Client: The target is a bacterial plasmid stabilization protein.

Target sequence: MKARFIAPASLEPDEAVTYYEHQLPGLGYRFFRETSISIERILFMPDAWPKVGERTRRCMLKGFPYALFYVQEQQEILVTAVAHLHRDPEHYRNRIE

Starting minibinder sequence: MAKLTKEQLKAVEAIAAETIKKVKSGKMPRDEIEDFAEAKMKEYMKSIDSDDTKESAVFYFIDKLREALKNVPGIGKFLMRLMIKLLSLIN

The two are predicted to dock like this:
Amino acid sequence: MKARFIAPASLEPDEAVTYYEHQLPGLGYRFFRETSISIERILFMPDAWPKVGERTRRCMLKGFPYALFYVQEQQEILVTAVAHLHRDPEHYRNRIE
Amino acid sequence: MAKLTKEQLKAVEAIAAETIKKVKSGKMPRDEIEDFAEAKMKEYMKSIDSDDTKESAVFYFIDKLREALKNVPGIGKFLMRLMIKLLSLIN
Repeated sequence: MKARFIAPASLEPDEAVTYYEHQLPGLGYRFFRETSISIERILFMPDAWPKVGERTRRCMLKGFPYALFYVQEQQEILVTAVAHLHRDPEHYRNRIE
Repeated sequence: MAKLTKEQLKAVEAIAAETIKKVKSGKMPRDEIEDFAEAKMKEYMKSIDSDDTKESAVFYFIDKLREALKNVPGIGKFLMRLMIKLLSLIN
């Protein structure tokens, strides 16, 4: 099983890491760490998180108001958004299938 | 996730060690170190047949960098960008 990000989603973790590192040194590293752990868990157990659409699932990042949104396609996990849960949900809503 | 063989662990550790050395030296821009690490892992992963094993190699590589570099300023951005790039290389 492999993981891939769609183009809009690929930039969102970088933006979040930069934001949190400016809030507190080391916090961007913690955001990276939680994201990495969550992707590993999704790849191990793709069905472990609840659906929020017909086939899109949402994995909340521990300690951050962010979630990974993903779909499973055959032998691939496709990350469709890495988004703040409370800030402008219309930003990613059209990516929830 | 597939387990890596001892030979695979050693190969990934060698690439990680070289990457860590470049980051700690401070003599090379991080974008260039990122390109170096991506190229080395891409070439190594050509020798791996299974996507599950390539995935394990990427996470093992990233974990080695994380452990060694956790106190380096701004390292979270470097690790995040590198992880996303390496995962995109898996076919």

Consultant: Every structure and change in binding discussed here is a computed prediction, with no laboratory measurement behind it.

Client: How does the binder fare with p.Met83Gln, in its fourth helix?

Consultant: It ranks far lower than the starting design. Met83 rests against the target's Phe32 and Ser36, whereas the glutamine variant cannot be placed reliably on the target. Glutamine is similar in length, so its polar amide is probably a poor substitute for a greasy side chain beside that aromatic ring.

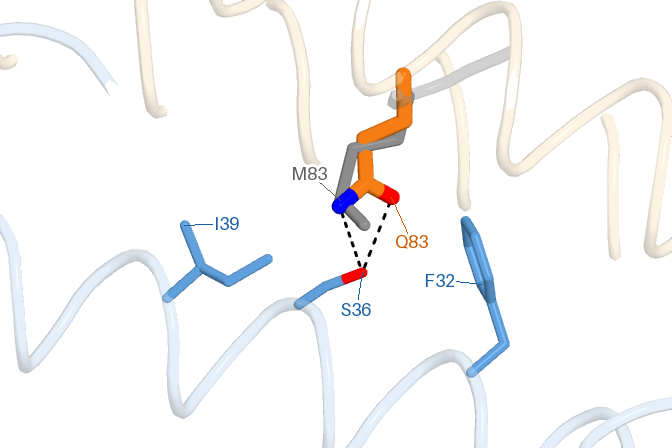
The binder's p.Met83Gln, with the old side chain in gray, the new one in orange, and target residues Phe32, Ser36 and Ile39 in blue. Each close-up shows one of several predicted models, with close polar atoms joined by dashes; only those that persist from model to model count as bonds in the text.

Client: What about p.Met80Glu, in the same helix?

Consultant: That is predicted to be very damaging. Met80 fits among the target's Pro13, Val17, Phe31, Phe32 and Thr35, and with glutamate no dependable complex emerges. Burying a charge in this largely hydrophobic pocket would likely be costly.

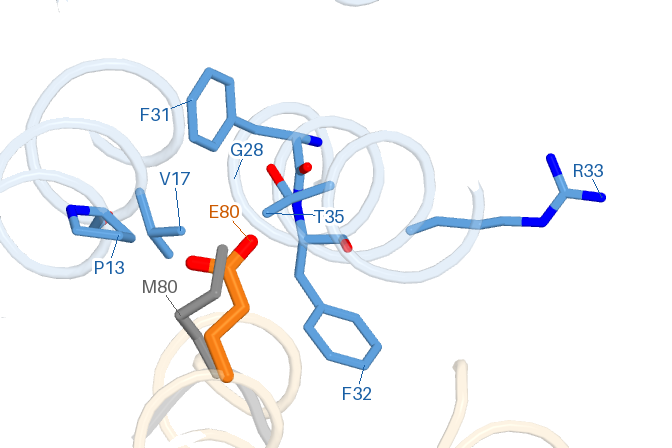
Replacement p.Met80Glu, overlaid on the earlier pose among target residues including Pro13, Val17, Phe31 and Phe32.

Client: And p.Lys77Leu, one turn earlier?

Consultant: It ranks far worse, so the start remains the incumbent. Lys77 forms a salt bridge with the target's Asp14 and a hydrogen bond with its Thr18. Leucine can make neither, which may be why the variant's position on the target becomes uncertain.

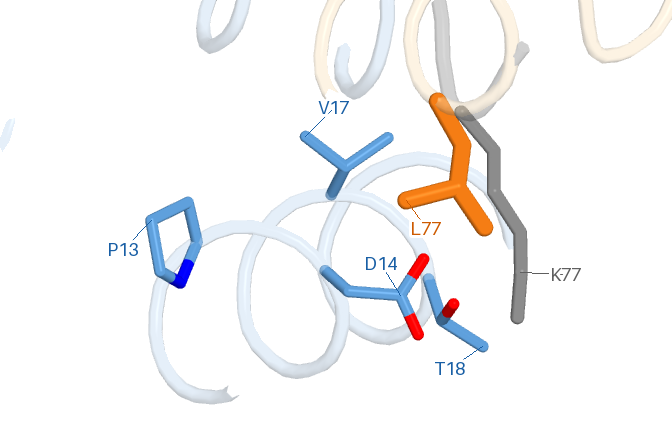
Replacement p.Lys77Leu, overlaid on the earlier pose beside target residues Pro13, Asp14, Val17 and Thr18.

Client: What does p.Lys70Glu do, in the loop before that helix?

Consultant: It ranks far higher and becomes the incumbent. Lysine simply lies against the target's Tyr29; glutamate keeps that contact and adds a hydrogen bond, plausibly because a carboxylate is a good acceptor for a tyrosine hydroxyl. Elsewhere, binder Glu55 gains contact with target Lys2 and a hydrogen bond to the backbone of target Ala3. Binder Arg66 settles against target Arg33, while binder Lys77 loses its packing with target Asp14.

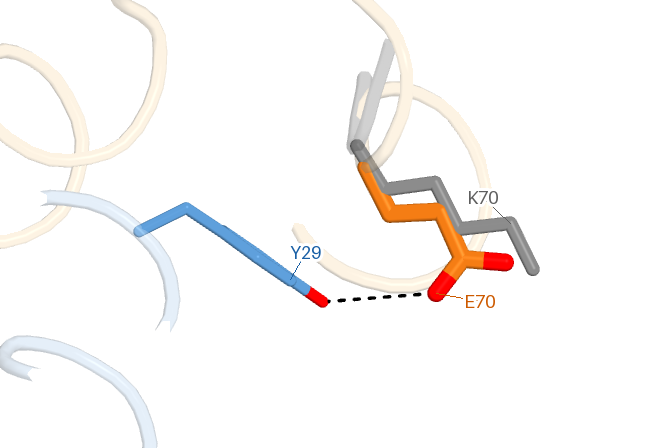
Replacement p.Lys70Glu beside the target's Tyr29.

Client: With Glu70 carried forward, how does p.Leu9Lys in the first helix compare?

Consultant: It is predicted to be tolerated, ranking about level with the incumbent, and is not kept. Neither side chain has a lasting contact with the target, which probably explains the indifference.

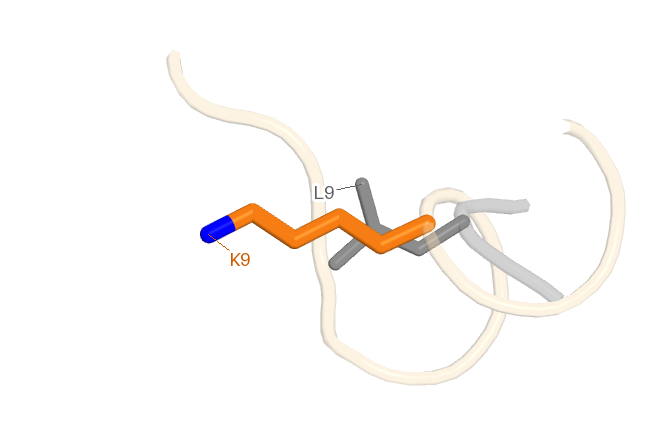
Replacement p.Leu9Lys, with no target residue near enough to draw.

Client: Back in the loop, what happens with p.Glu70Leu?

Consultant: The variant ranks far lower. Leucine still touches the target's Tyr29, but its side chain cannot hydrogen-bond to it. As with the original lysine, contact alone seems insufficient.

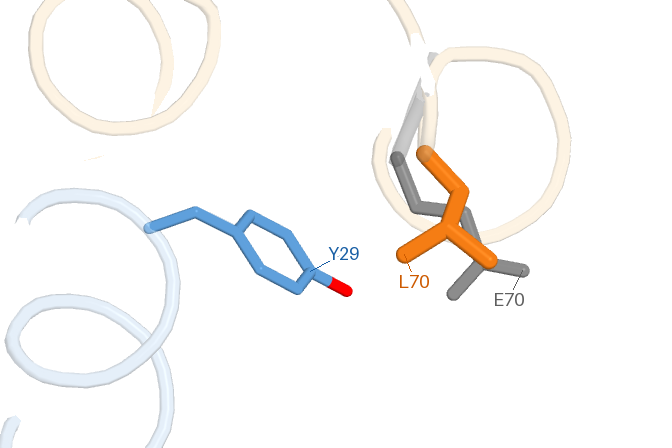
Replacement p.Glu70Leu next to the target's Tyr29.

Client: And an aromatic ring there, p.Glu70Phe?

Consultant: That also ranks far worse. Phenylalanine meets the target's Tyr29 without a hydrogen bond. Binder Arg66 loses its own bond to that tyrosine, and binder Arg81 loses its salt bridge with target Asp14. Of the residues tried at position 70, only glutamate bonds to Tyr29, which likely underlies its advantage.

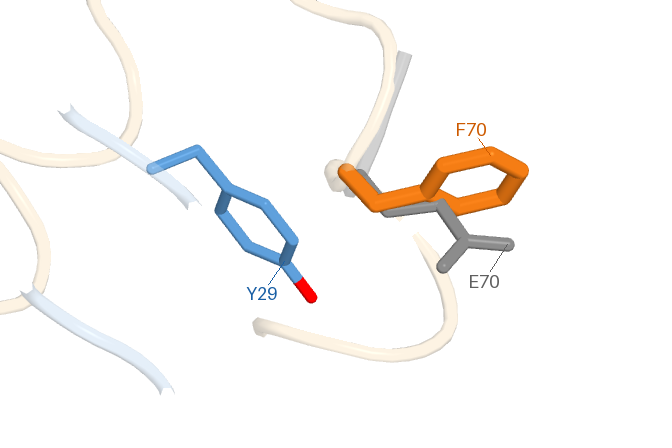
Replacement p.Glu70Phe with the target's Tyr29.

Client: How about p.Arg81Lys, in the fourth helix?

Consultant: It is predicted to be strongly damaging, although the charge is unchanged. Arg81 lies against the target's Asp14 and forms a salt bridge with it, while lysine holds no consistent contact. Arginine's longer reach and broad charged tip may be needed. Other links also disappear: binder Asp51 to target Lys2, binder Glu55 to target Ala3, and binder Glu70 to target Tyr29.

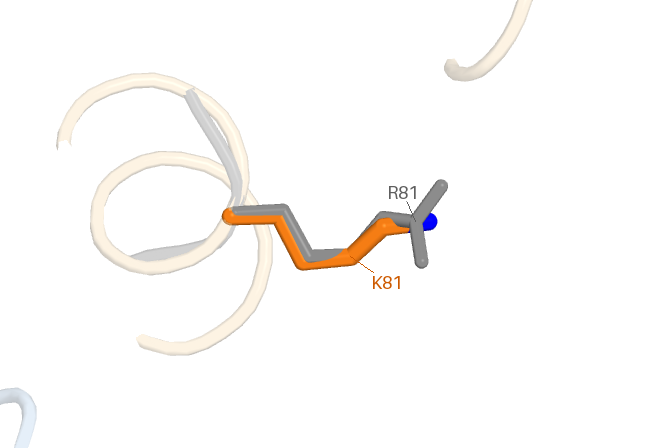
Replacement p.Arg81Lys, with the earlier binder overlaid on the new pose and no target residue near enough to draw.

Client: Where does p.Phe59Lys, in the third helix, rank?

Consultant: About the same as the incumbent, so Phe59 stays. The ring covers the target's Ile39, Glu40 and Leu43. Lysine touches only Glu40 but forms a salt bridge with it, and binder Arg66 loses its hydrogen bond to target Tyr29. The new charge pair may offset those losses on a patch that offers both greasy and acidic partners.

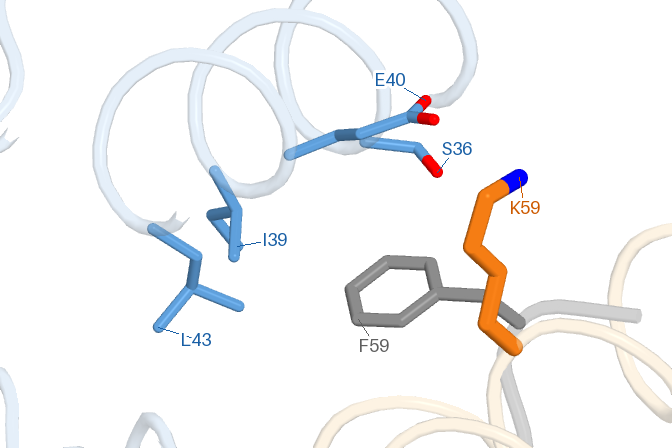
Replacement p.Phe59Lys facing target residues Ser36, Ile39, Glu40 and Leu43.

Client: What comes of p.Met80Lys?

Consultant: It ranks far lower. Methionine's contacts in the pocket around the target's Val17, Phe31 and Phe32 give way to an unreliable placement of the binder. Since glutamate also fares badly, the pocket appears to reject charge of either sign.

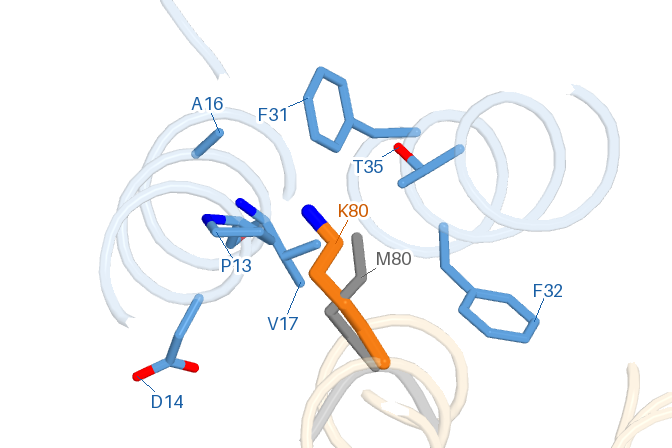
Replacement p.Met80Lys, overlaid on the earlier pose among target residues including Pro13, Val17, Phe31 and Phe32.

Client: And p.Gly76Val, near the start of the fourth helix?

Consultant: This one is predicted to be severely damaging. Gly76 only grazes the target's Val17, Gly28, Tyr29 and Phe32, and the valine variant has no convincing docked arrangement. The helix probably passes too close to the target here to fit a branched side chain.

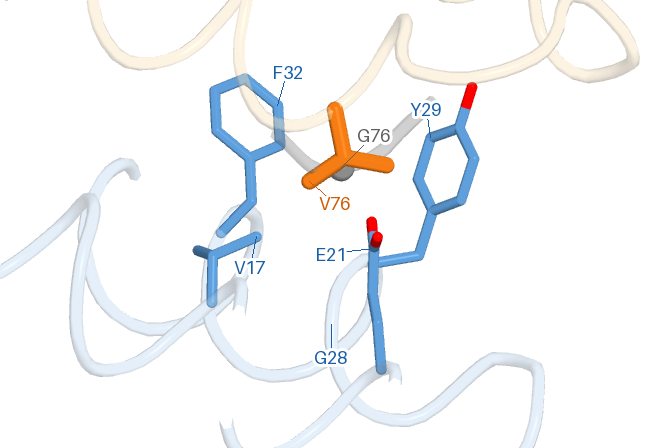
Replacement p.Gly76Val amid target residues Val17, Glu21, Gly28, Tyr29 and Phe32.

Client: How does p.Met80Phe do?

Consultant: It ranks far worse. Phenylalanine reaches the same target residues as methionine, so the local contacts do not explain the drop. Farther away, binder Glu70 loses its bond to target Tyr29, binder Asp51 loses its salt bridge to target Lys2, and binder Asp63 approaches the like-charged target Glu40. A rigid ring may shift the binder where flexible methionine adapts to the pocket.

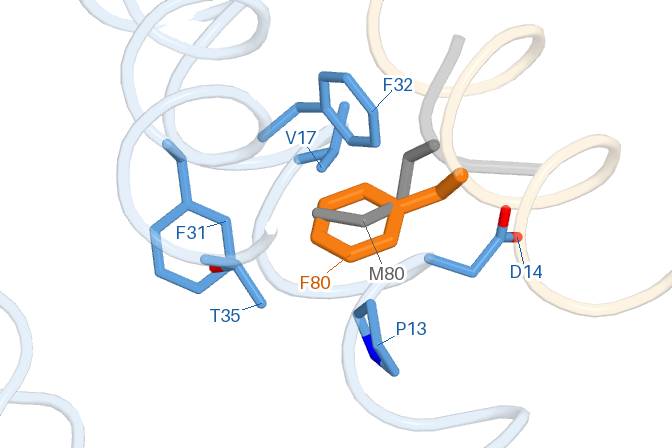
Replacement p.Met80Phe among target residues including Pro13, Val17, Phe31, Phe32 and Thr35.

Client: What about p.Met83Gln again, now alongside Glu70?

Consultant: Once more it ranks far lower. Without methionine against the target's Phe32 and Ser36, the complex is again poorly defined. Glu70 apparently cannot compensate for a polar residue here.

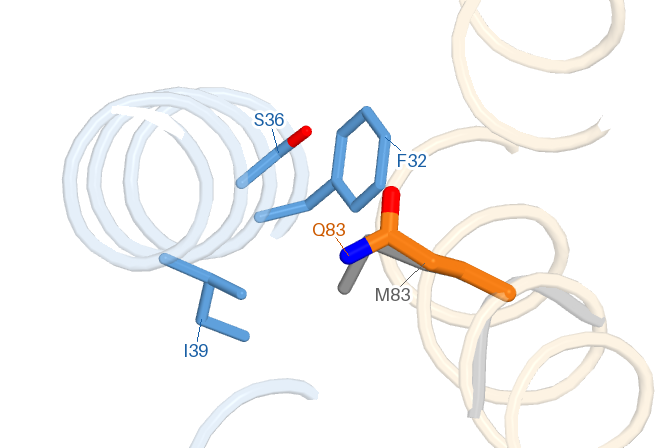
Replacement p.Met83Gln, overlaid on the earlier pose beside target residues Phe32, Ser36 and Ile39.

Client: And p.Ile75Pro, early in the fourth helix?

Consultant: That variant ranks much worse. Both side chains touch the target's Tyr29, but with proline, binder Glu70 no longer hydrogen-bonds to it, and binder Lys77 loses contact with target Val17. Proline's constrained backbone may reshape the junction between loop and helix.

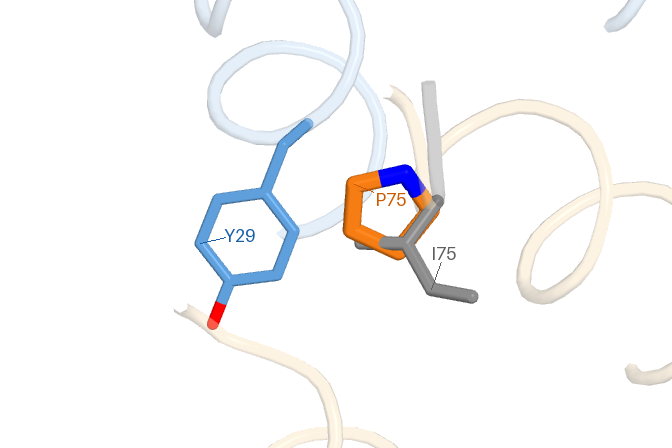
Replacement p.Ile75Pro near the target's Tyr29.

Client: What is the result for p.Ile62Tyr, in the third helix?

Consultant: It is predicted to be highly damaging. Ile62 leans on the target's Phe32, whereas the tyrosine variant finds no trustworthy fit. A larger ring with a polar tip may crowd a space suited to a compact hydrophobic residue.

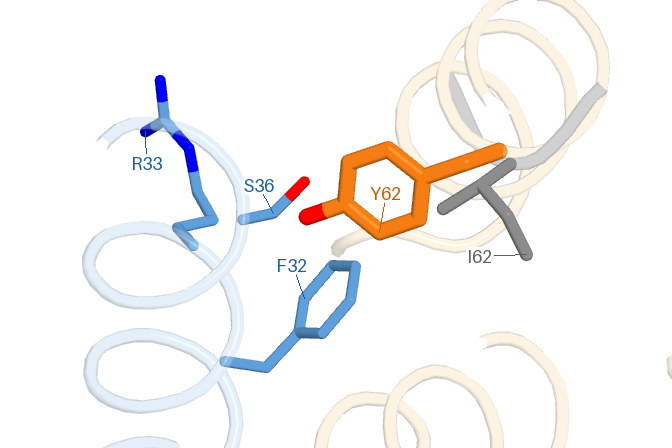
Replacement p.Ile62Tyr, overlaid on the earlier pose beside target residues Phe32, Arg33 and Ser36.

Client: How about p.Ser88Asn, toward the end of the fourth helix?

Consultant: It ranks higher and becomes the incumbent, retaining Glu70. Serine makes no persistent contact, while asparagine lies against Phe5, in a target strand, and hydrogen-bonds to its backbone. Binder Ile84 also gains contact with target Ser10. The longer amide probably spans a gap that serine cannot.

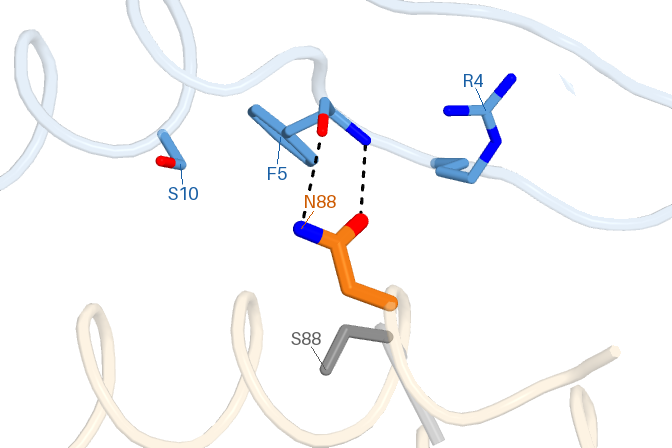
Replacement p.Ser88Asn alongside target residues Arg4, Phe5 and Ser10.

Client: With Glu70 and Asn88 in place, what does p.Leu79Val do in that helix?

Consultant: It ranks far lower. Leu79 touches both Tyr29 and Phe32 of the target, but the shorter valine reaches only Phe32. Binder Glu70 and Arg66 lose their existing hydrogen bonds to Tyr29, although Arg66 gains one involving backbone. Leucine may hold the tyrosine in position for its polar partners.

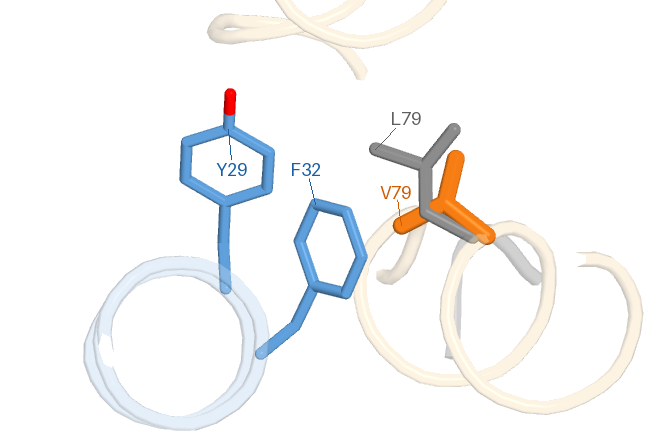
Replacement p.Leu79Val beside target residues Tyr29 and Phe32.

Client: Which design ranks best overall?

Consultant: The one combining p.Lys70Glu and p.Ser88Asn. It ranks far higher than the start, and its interface is predicted with confidence.

Final sequence: MAKLTKEQLKAVEAIAAETIKKVKSGKMPRDEIEDFAEAKMKEYMKSIDSDDTKESAVFYFIDKLREALENVPGIGKFLMRLMIKLLNLIN

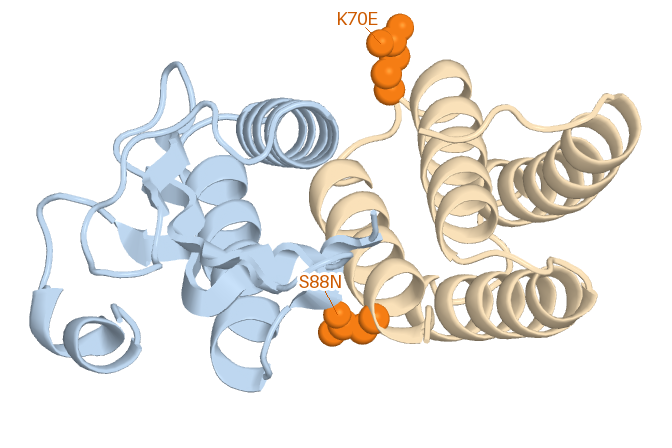
The final complex, with the target in pale blue, the binder in pale orange, and the binder's Glu70 and Asn88 side chains as orange spheres.

Client: What does this target want from a binder?

Consultant: The predictions favor a closely fitted hydrophobic center around the target's Phe32: flexible methionines at binder positions 80 and 83, leucine at 79, compact isoleucine at 62, and glycine at 76, where room seems scarce.

Around that center, they favor specific polar partners. Binder Glu70 hydrogen-bonds to target Tyr29, with binder Arg66, Ile75 and Leu79 surrounding the same tyrosine. Binder Lys77 and Arg81 pair with target Asp14, and binder Asn88 reaches the backbone of target Phe5. Binder positions 9 and 59 are more forgiving, at least toward lysine.

The predictions argue against charged, polar or bulkier replacements in the center, and against proline at 75 or hydrophobic residues at 70 and 77. Even conservative changes deserve caution, since valine at 79 and lysine at 81 both appear to fall short of their target partners.